Scientist: The target is a DUF7848 domain-containing protein from Streptomyces.

Target sequence: MNDTYALRRFAVVFDTEPDAEPATYRMQCAVCDAFGPTVEAVQGDDKSTLGARIEAAREASDWVRQHRSTNREHFTYRLIETHPYRLAPGEWRR

Starting minibinder: MFAKMTREELEELVEILMKELENTDSPAAKAALEAIIVRIMFQIFLQRNLEEDDEKEKKKKKGH

A model of the two together, with the target as the first chain:
């Protein structure tokens, strides 16, 4: 009897629960290793999840302009993203 | 070889992907499509910033 293995099946899903941590976007200069701010994709007001992520990406990208204004020779950057995932019990399919 | 896409071409691609998102029911496929859209928007923002900076440089050279 393998009921223990059949009792819980998990799906790995992008975490869209209300208590999920936000996706984040952050730039880093690859020349001097300076970091821009970690911008969280805060869903609220009238923004969809996608809209919040787009706006966070916009804000993170603005730091590159700011950094270049005083570091004109720095042409190489990294985009650092975090994305929340959750292991969800698949109770329907045993 | 891929040709370099202009900002306008990237914006058109986003519009196409947004329409595909409307027709996507799978949560995994939807999440993947959204991730692609955000990555392209990021590239659009960087390109726009560079274009704005280039226009400021031209104005300084032409101006006084």

All structures and binding effects discussed here are computed, not measured.

What happens with E34T, F45L and E52D in the binder's second helix?

Colleague: They are predicted to diminish binding sharply. Originally, E34 touches target L50 and pairs with target R53, F45 rests against target I54, A57 and R58, and E52 forms a salt bridge with target R65. The mutant cannot be placed reliably, so its contacts offer no explanation. The starting design remains our reference.

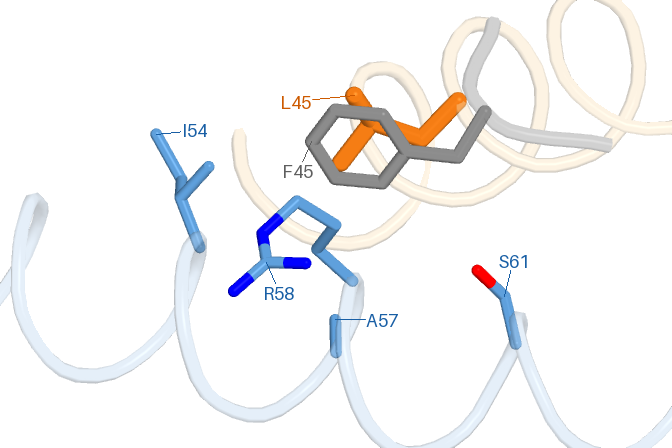
F45L beside target I54, A57, R58 and S61, with the old side chain gray, the new one orange and target residues blue. These views use one predicted model apiece and draw its polar contacts as dashes; the discussion ignores those that don't recur across predictions.

Scientist: What about M18F, in the first helix?

Colleague: That replacement is predicted to boost binding and enters the reference. Both side chains meet target L50, but a rigid ring may cover that leucine better. Binder R48 also loses a close approach to the similarly charged target R58.

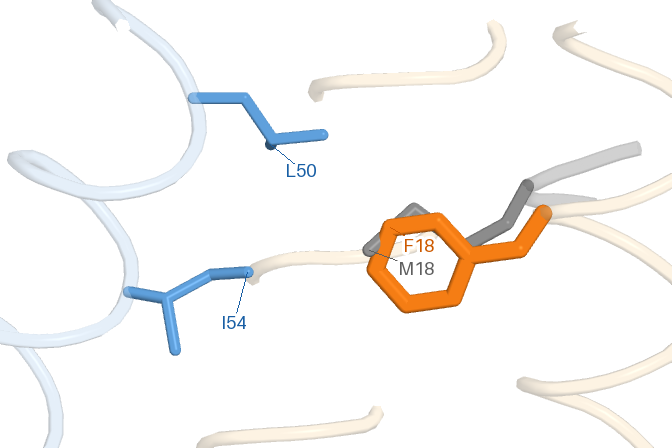
M18F with target L50 and I54.

Scientist: And A35D, V38L and M41A, in the second helix?

Colleague: Predicted binding is greatly diminished, so none is kept. D35 gains a salt bridge with target R53, and L38 adds target I54 to valine's partners, target Y25 and R53. However, A41 nearly loses methionine's contact with target I54. Lost hydrophobic cover or crowding by leucine may outweigh the gains.

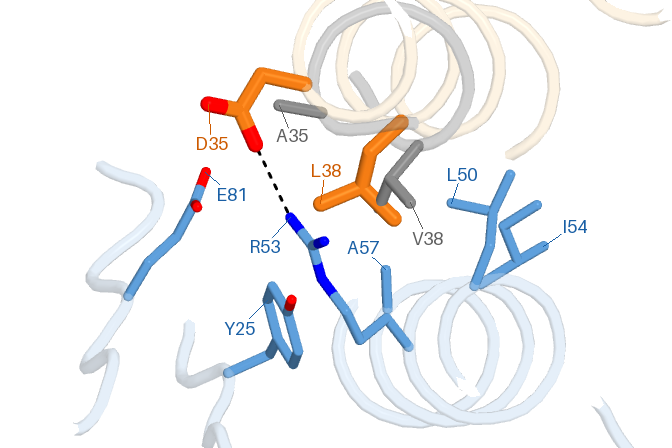
V38L and A35D with target Y25, R53 and I54.

Scientist: How does E34S fare alone?

Colleague: It is predicted to diminish binding. In the reference, E34 lies against target L50, whereas serine only grazes target L50 and R53. Glutamate's longer side chain probably supplies useful packing, and it stays.

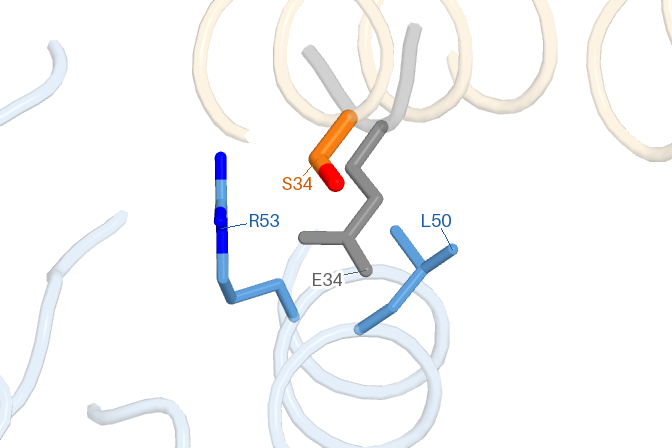
E34S with target L50 and R53.

Scientist: What do N49I and D53E do, farther along that helix?

Colleague: They boost predicted binding, and both join the reference. I49 trades hydrogen bonds to target D62 and R65 for packing against target S61, while still touching R65. Binder D53 paired with target R65, but the longer E53 reaches target R68 and R72. Either replacement could account for the gain.

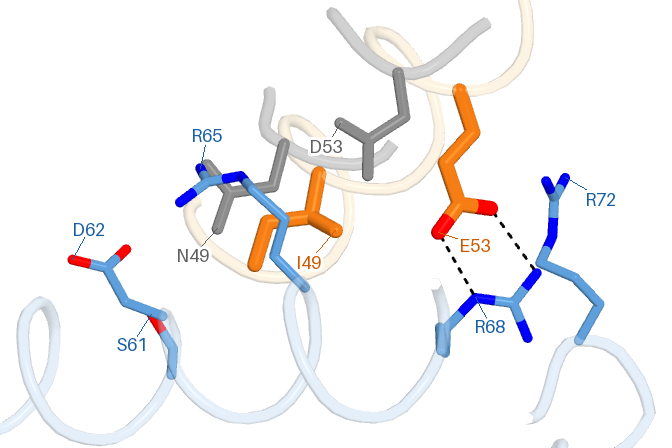
N49I and D53E with target S61, D62, R65, R68 and R72.

Scientist: Suppose the binder takes E34W and M41W.

Colleague: Binding is expected to diminish steeply, so the reference stands. W34 keeps target L50 and adds target D46 and T49, while W41 still meets target I54. Those contacts don't explain the drop, though the bulky rings may fit poorly.

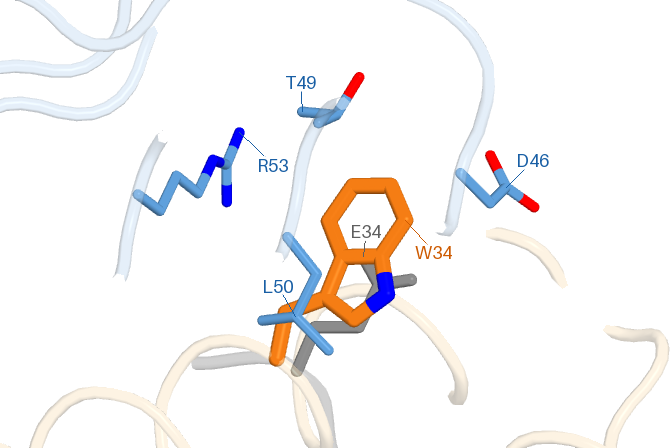
E34W with target D46, T49, L50 and R53.

Scientist: What comes of F18M, E34S and F45S?

Colleague: This mutant is predicted to diminish binding greatly and is set aside. M18 still reaches target L50, but S34 hardly does. S45 retains target R58 while losing target I54 and A57, plausibly uncovering a hydrophobic patch, although its share of the loss isn't isolated.

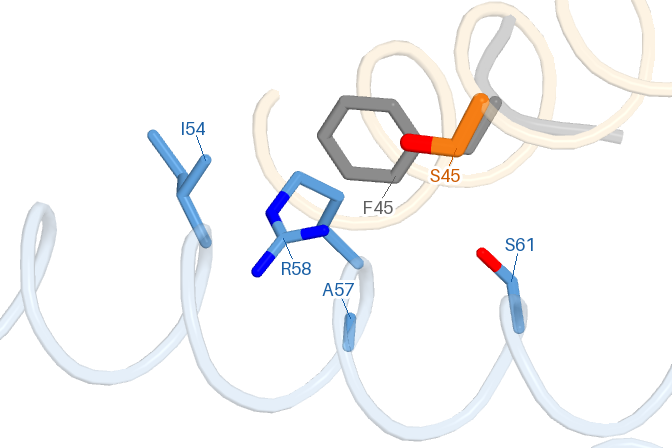
F45S with target I54, A57, R58 and S61.

Scientist: And A28I, A31R and A35D, early in the second helix?

Colleague: Together they are predicted to boost binding, making this the reference. Binder position 28 has no stable target contact either way. R31 keeps alanine's contact with target F14 and adds a hydrogen bond to target H83, though it approaches the positive target R53. D35 forms a salt bridge with that arginine, perhaps offsetting the repulsion.

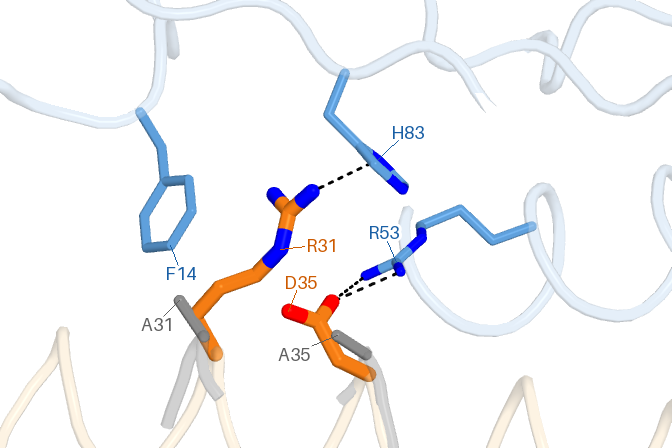
A31R and A35D with target F14, R53 and H83.

Scientist: How about M1N, A29R and F42V?

Colleague: Predicted binding is essentially unchanged, and the reference stays. Binder positions 1 and 29 make no lasting target contact. V42 keeps target L79 but loses target M27 and S61, which binder L46 and F45 pick up, respectively. These neighbours may compensate for the missing ring.

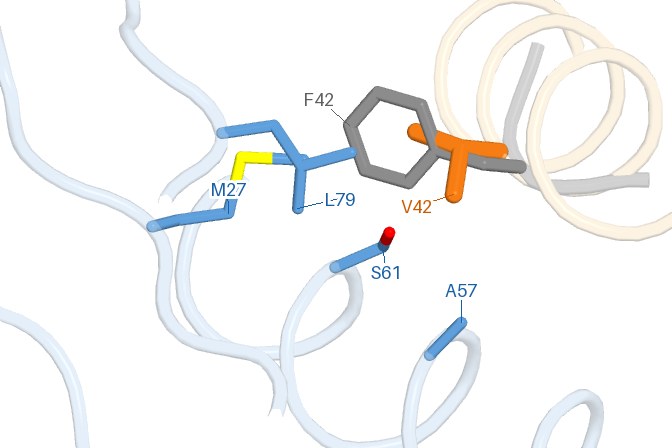
F42V with target M27, A57, S61 and L79.

Scientist: What does R31Q do by itself?

Colleague: It leaves modelled binding about level, so R31 remains. Glutamine preserves the contact with target F14, losing both the hydrogen bond to target H83 and the charge repulsion near target R53. Those effects may cancel, or both may be minor.

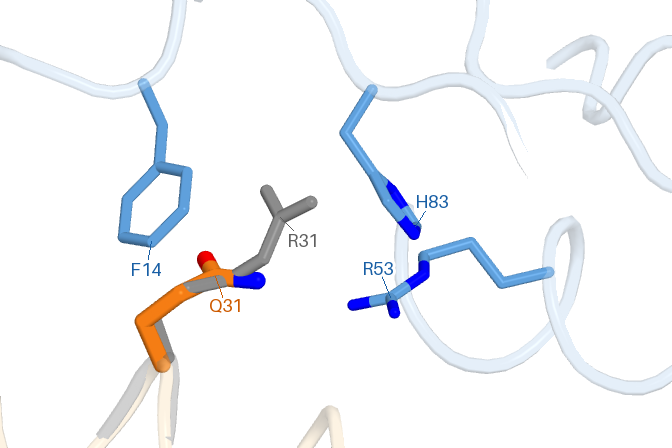
R31Q with target F14, R53 and H83.

Scientist: And L46E, in the second helix?

Colleague: The prediction is diminished binding, so leucine stays. It sits against target V64, whereas glutamate merely brushes target M27. A charged group is probably ill suited to these nonpolar neighbours.

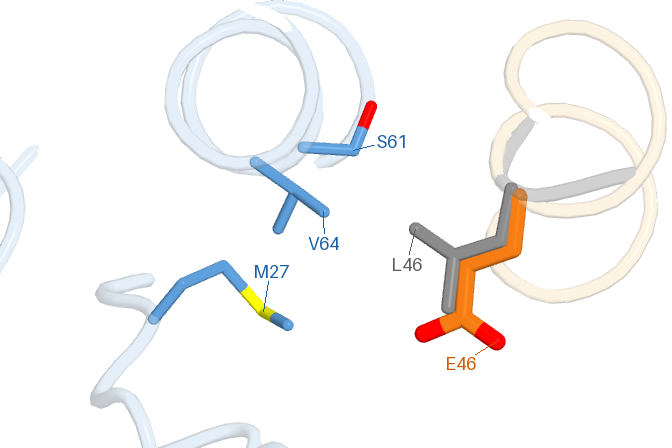
L46E with target M27, S61 and V64.

Scientist: What if F18M accompanies F45P?

Colleague: The pair is predicted to diminish binding severely and is dropped. M18 maintains contact with target L50, but P45 loses target I54 and A57, retaining only R58. Proline also lacks the backbone hydrogen bond donor a helix needs, so it may distort this segment.

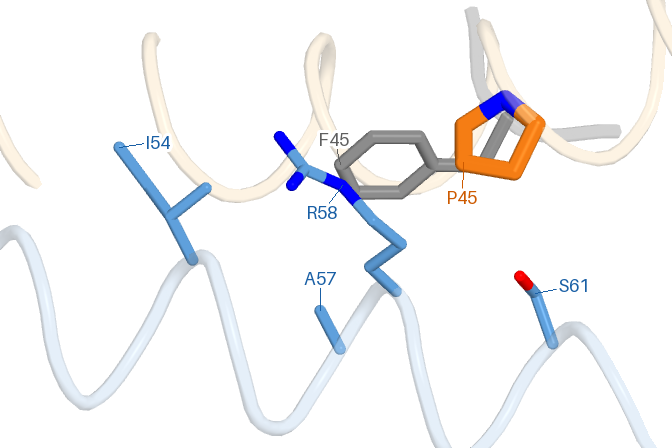
F45P with target I54, A57, R58 and S61.

Scientist: How do F42A, L50M and E57K compare with the reference?

Colleague: Little change in binding is predicted, and none is adopted. A42 scarcely reaches the target, and binder L46 again takes over target M27. Binder M50 engages target R68 more than leucine did, while K57 gives up the salt bridge to target R72. Gains and losses may balance.

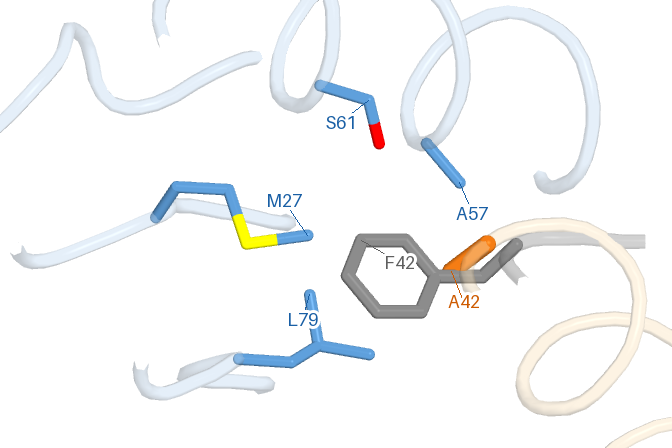
F42A with target M27, A57, S61 and L79.

Scientist: What about V38M with L50D on the binder?

Colleague: Computed binding diminishes, so the reference holds. M38 adds target L50 and I54 to valine's contacts. D50 gains a salt bridge to target R68, but binder E53 loses its own, and binder F42 shifts its contacts. Competition between the acids or crowding by methionine could be responsible.

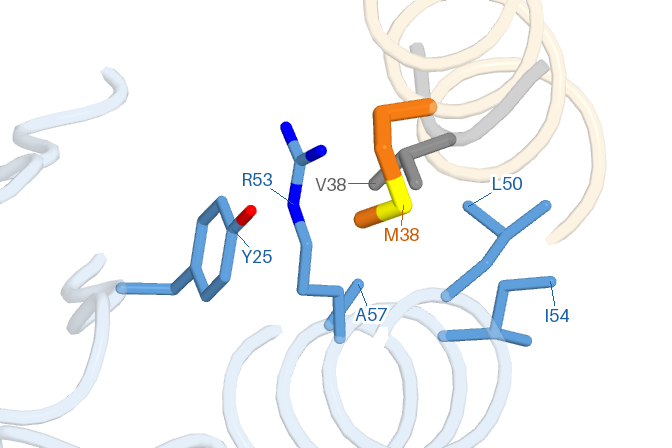
V38M with target Y25, L50, R53, I54 and A57.

Scientist: And R39E with F45L?

Colleague: These are predicted to diminish binding, and neither is retained. Binder R39 forms a salt bridge with E81 on a target strand, so reversing its charge puts two acids together. L45 keeps target A57 and R58 but loses I54. Both replacements plausibly contribute.

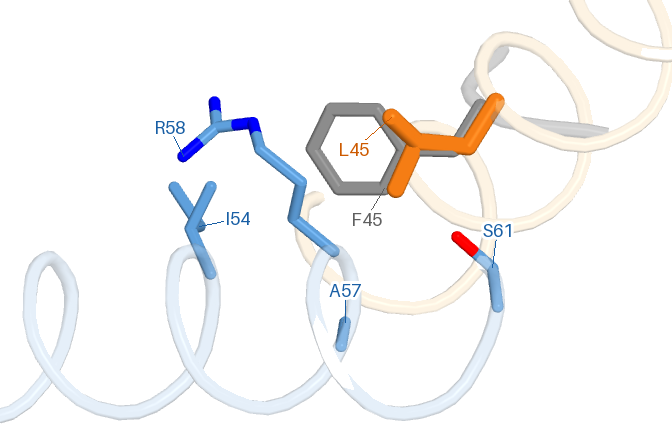
F45L with target I54, A57, R58 and S61.

Scientist: What is the effect of L46V?

Colleague: Binding is expected to stay about the same, and L46 is kept. Valine loses target V64 and only skims target S61. That suggests glutamate's penalty here came from its charge more than from the lost contact.

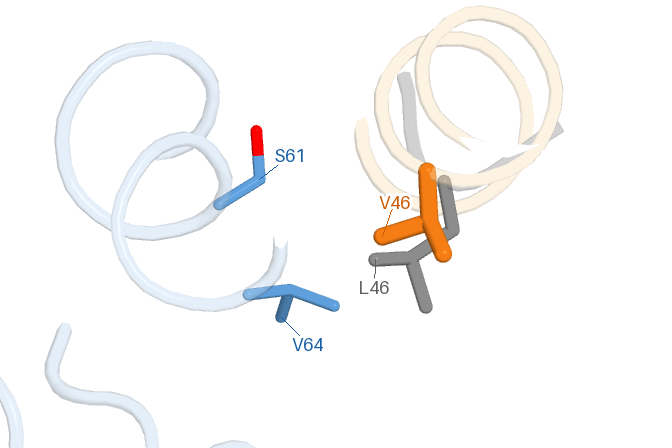
L46V with target S61 and V64.

Scientist: How does F18M combine with F42V?

Colleague: Predicted binding holds steady, as does the reference. M18 still touches target L50, and V42 keeps target L79 while its neighbours cover target M27 and S61. Binder E34 also regains its salt bridge to target R53. The advantage of F18 may therefore depend on context.

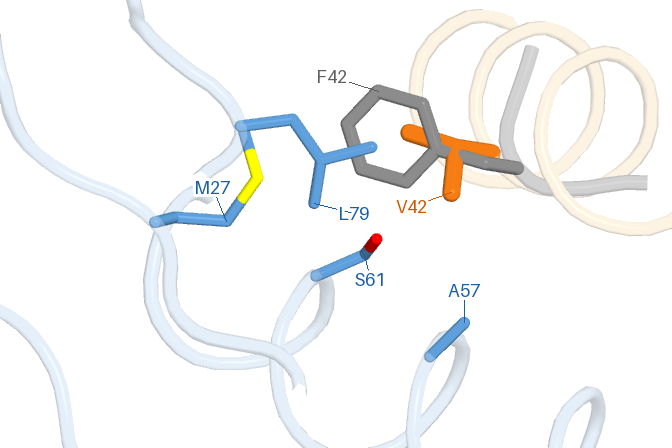
F42V with target M27, A57, S61 and L79.

Scientist: What happens with M41L and E52W?

Colleague: No clear shift in binding is predicted, so neither carries forward. Leucine preserves methionine's hydrophobic contact with target I54. W52 lies against target R65 instead of forming a salt bridge, and ring packing on arginine may be a fair substitute.

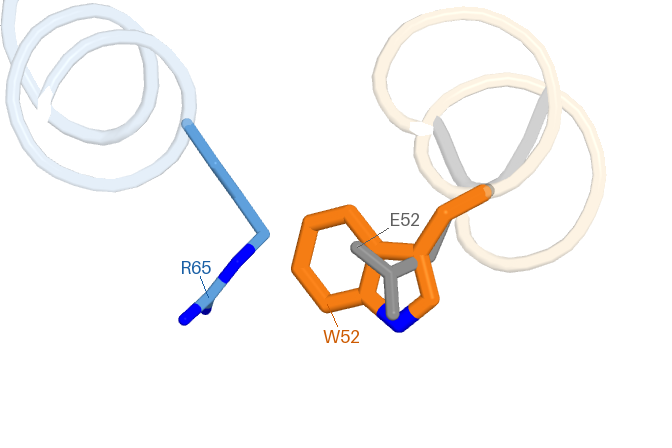
E52W with target R65.

Scientist: And F45Y with E53L?

Colleague: This mutant is predicted to diminish binding and isn't kept. Y45 retains target I54, A57 and R58, though binder F42 shifts nearby. L53 still touches target R68 but loses the salt bridges to target R68 and R72. The missing charge is a plausible cause, but tyrosine's hydroxyl could also matter.

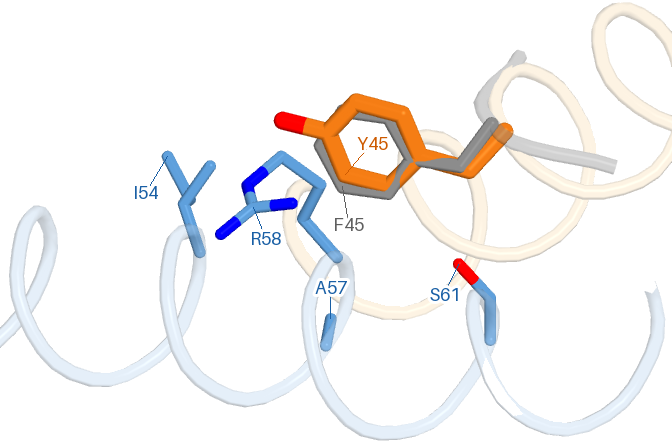
F45Y with target I54, A57, R58 and S61.

Scientist: Which design is best overall?

Colleague: The one carrying M18F, A28I, A31R, A35D, N49I and D53E, which together are predicted to boost binding greatly over the start.

Final sequence: MFAKMTREELEELVEILFKELENTDSPIAKRALEDIIVRIMFQIFLQRILEEEDEKEKKKKKGH

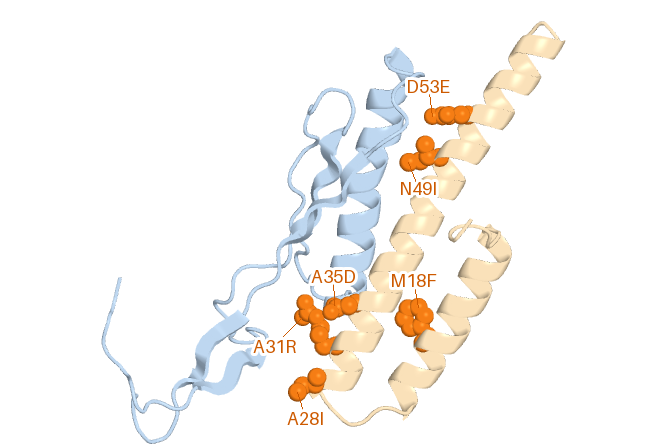
The final complex, with the target pale blue, the binder pale orange and side chains that differ from the start as orange spheres.

Scientist: What does this target want from a binder?

Colleague: The predictions favor a hydrophobic face along the target's helix: binder F18 and I37 against target L50, methionine or leucine at 41 against target I54, F45 across target I54, A57 and R58, and I49 against target S61 and R65. Around it, they favor complementary charges, with binder D35 at target R53, R39 at target E81, and E53 at target R68 and R72. Much of this evidence comes from combined replacements.

Binder positions 31, 42, 52 and 57 appear more tolerant. The predictions favor keeping glutamate at 34 and a nonpolar residue at 46, avoiding serine and glutamate there, respectively. With less certainty about individual causes, they also favor avoiding larger residues at 38, alanine or tryptophan at 41, charge reversal at 39, charge loss at 53 and replacement of F45.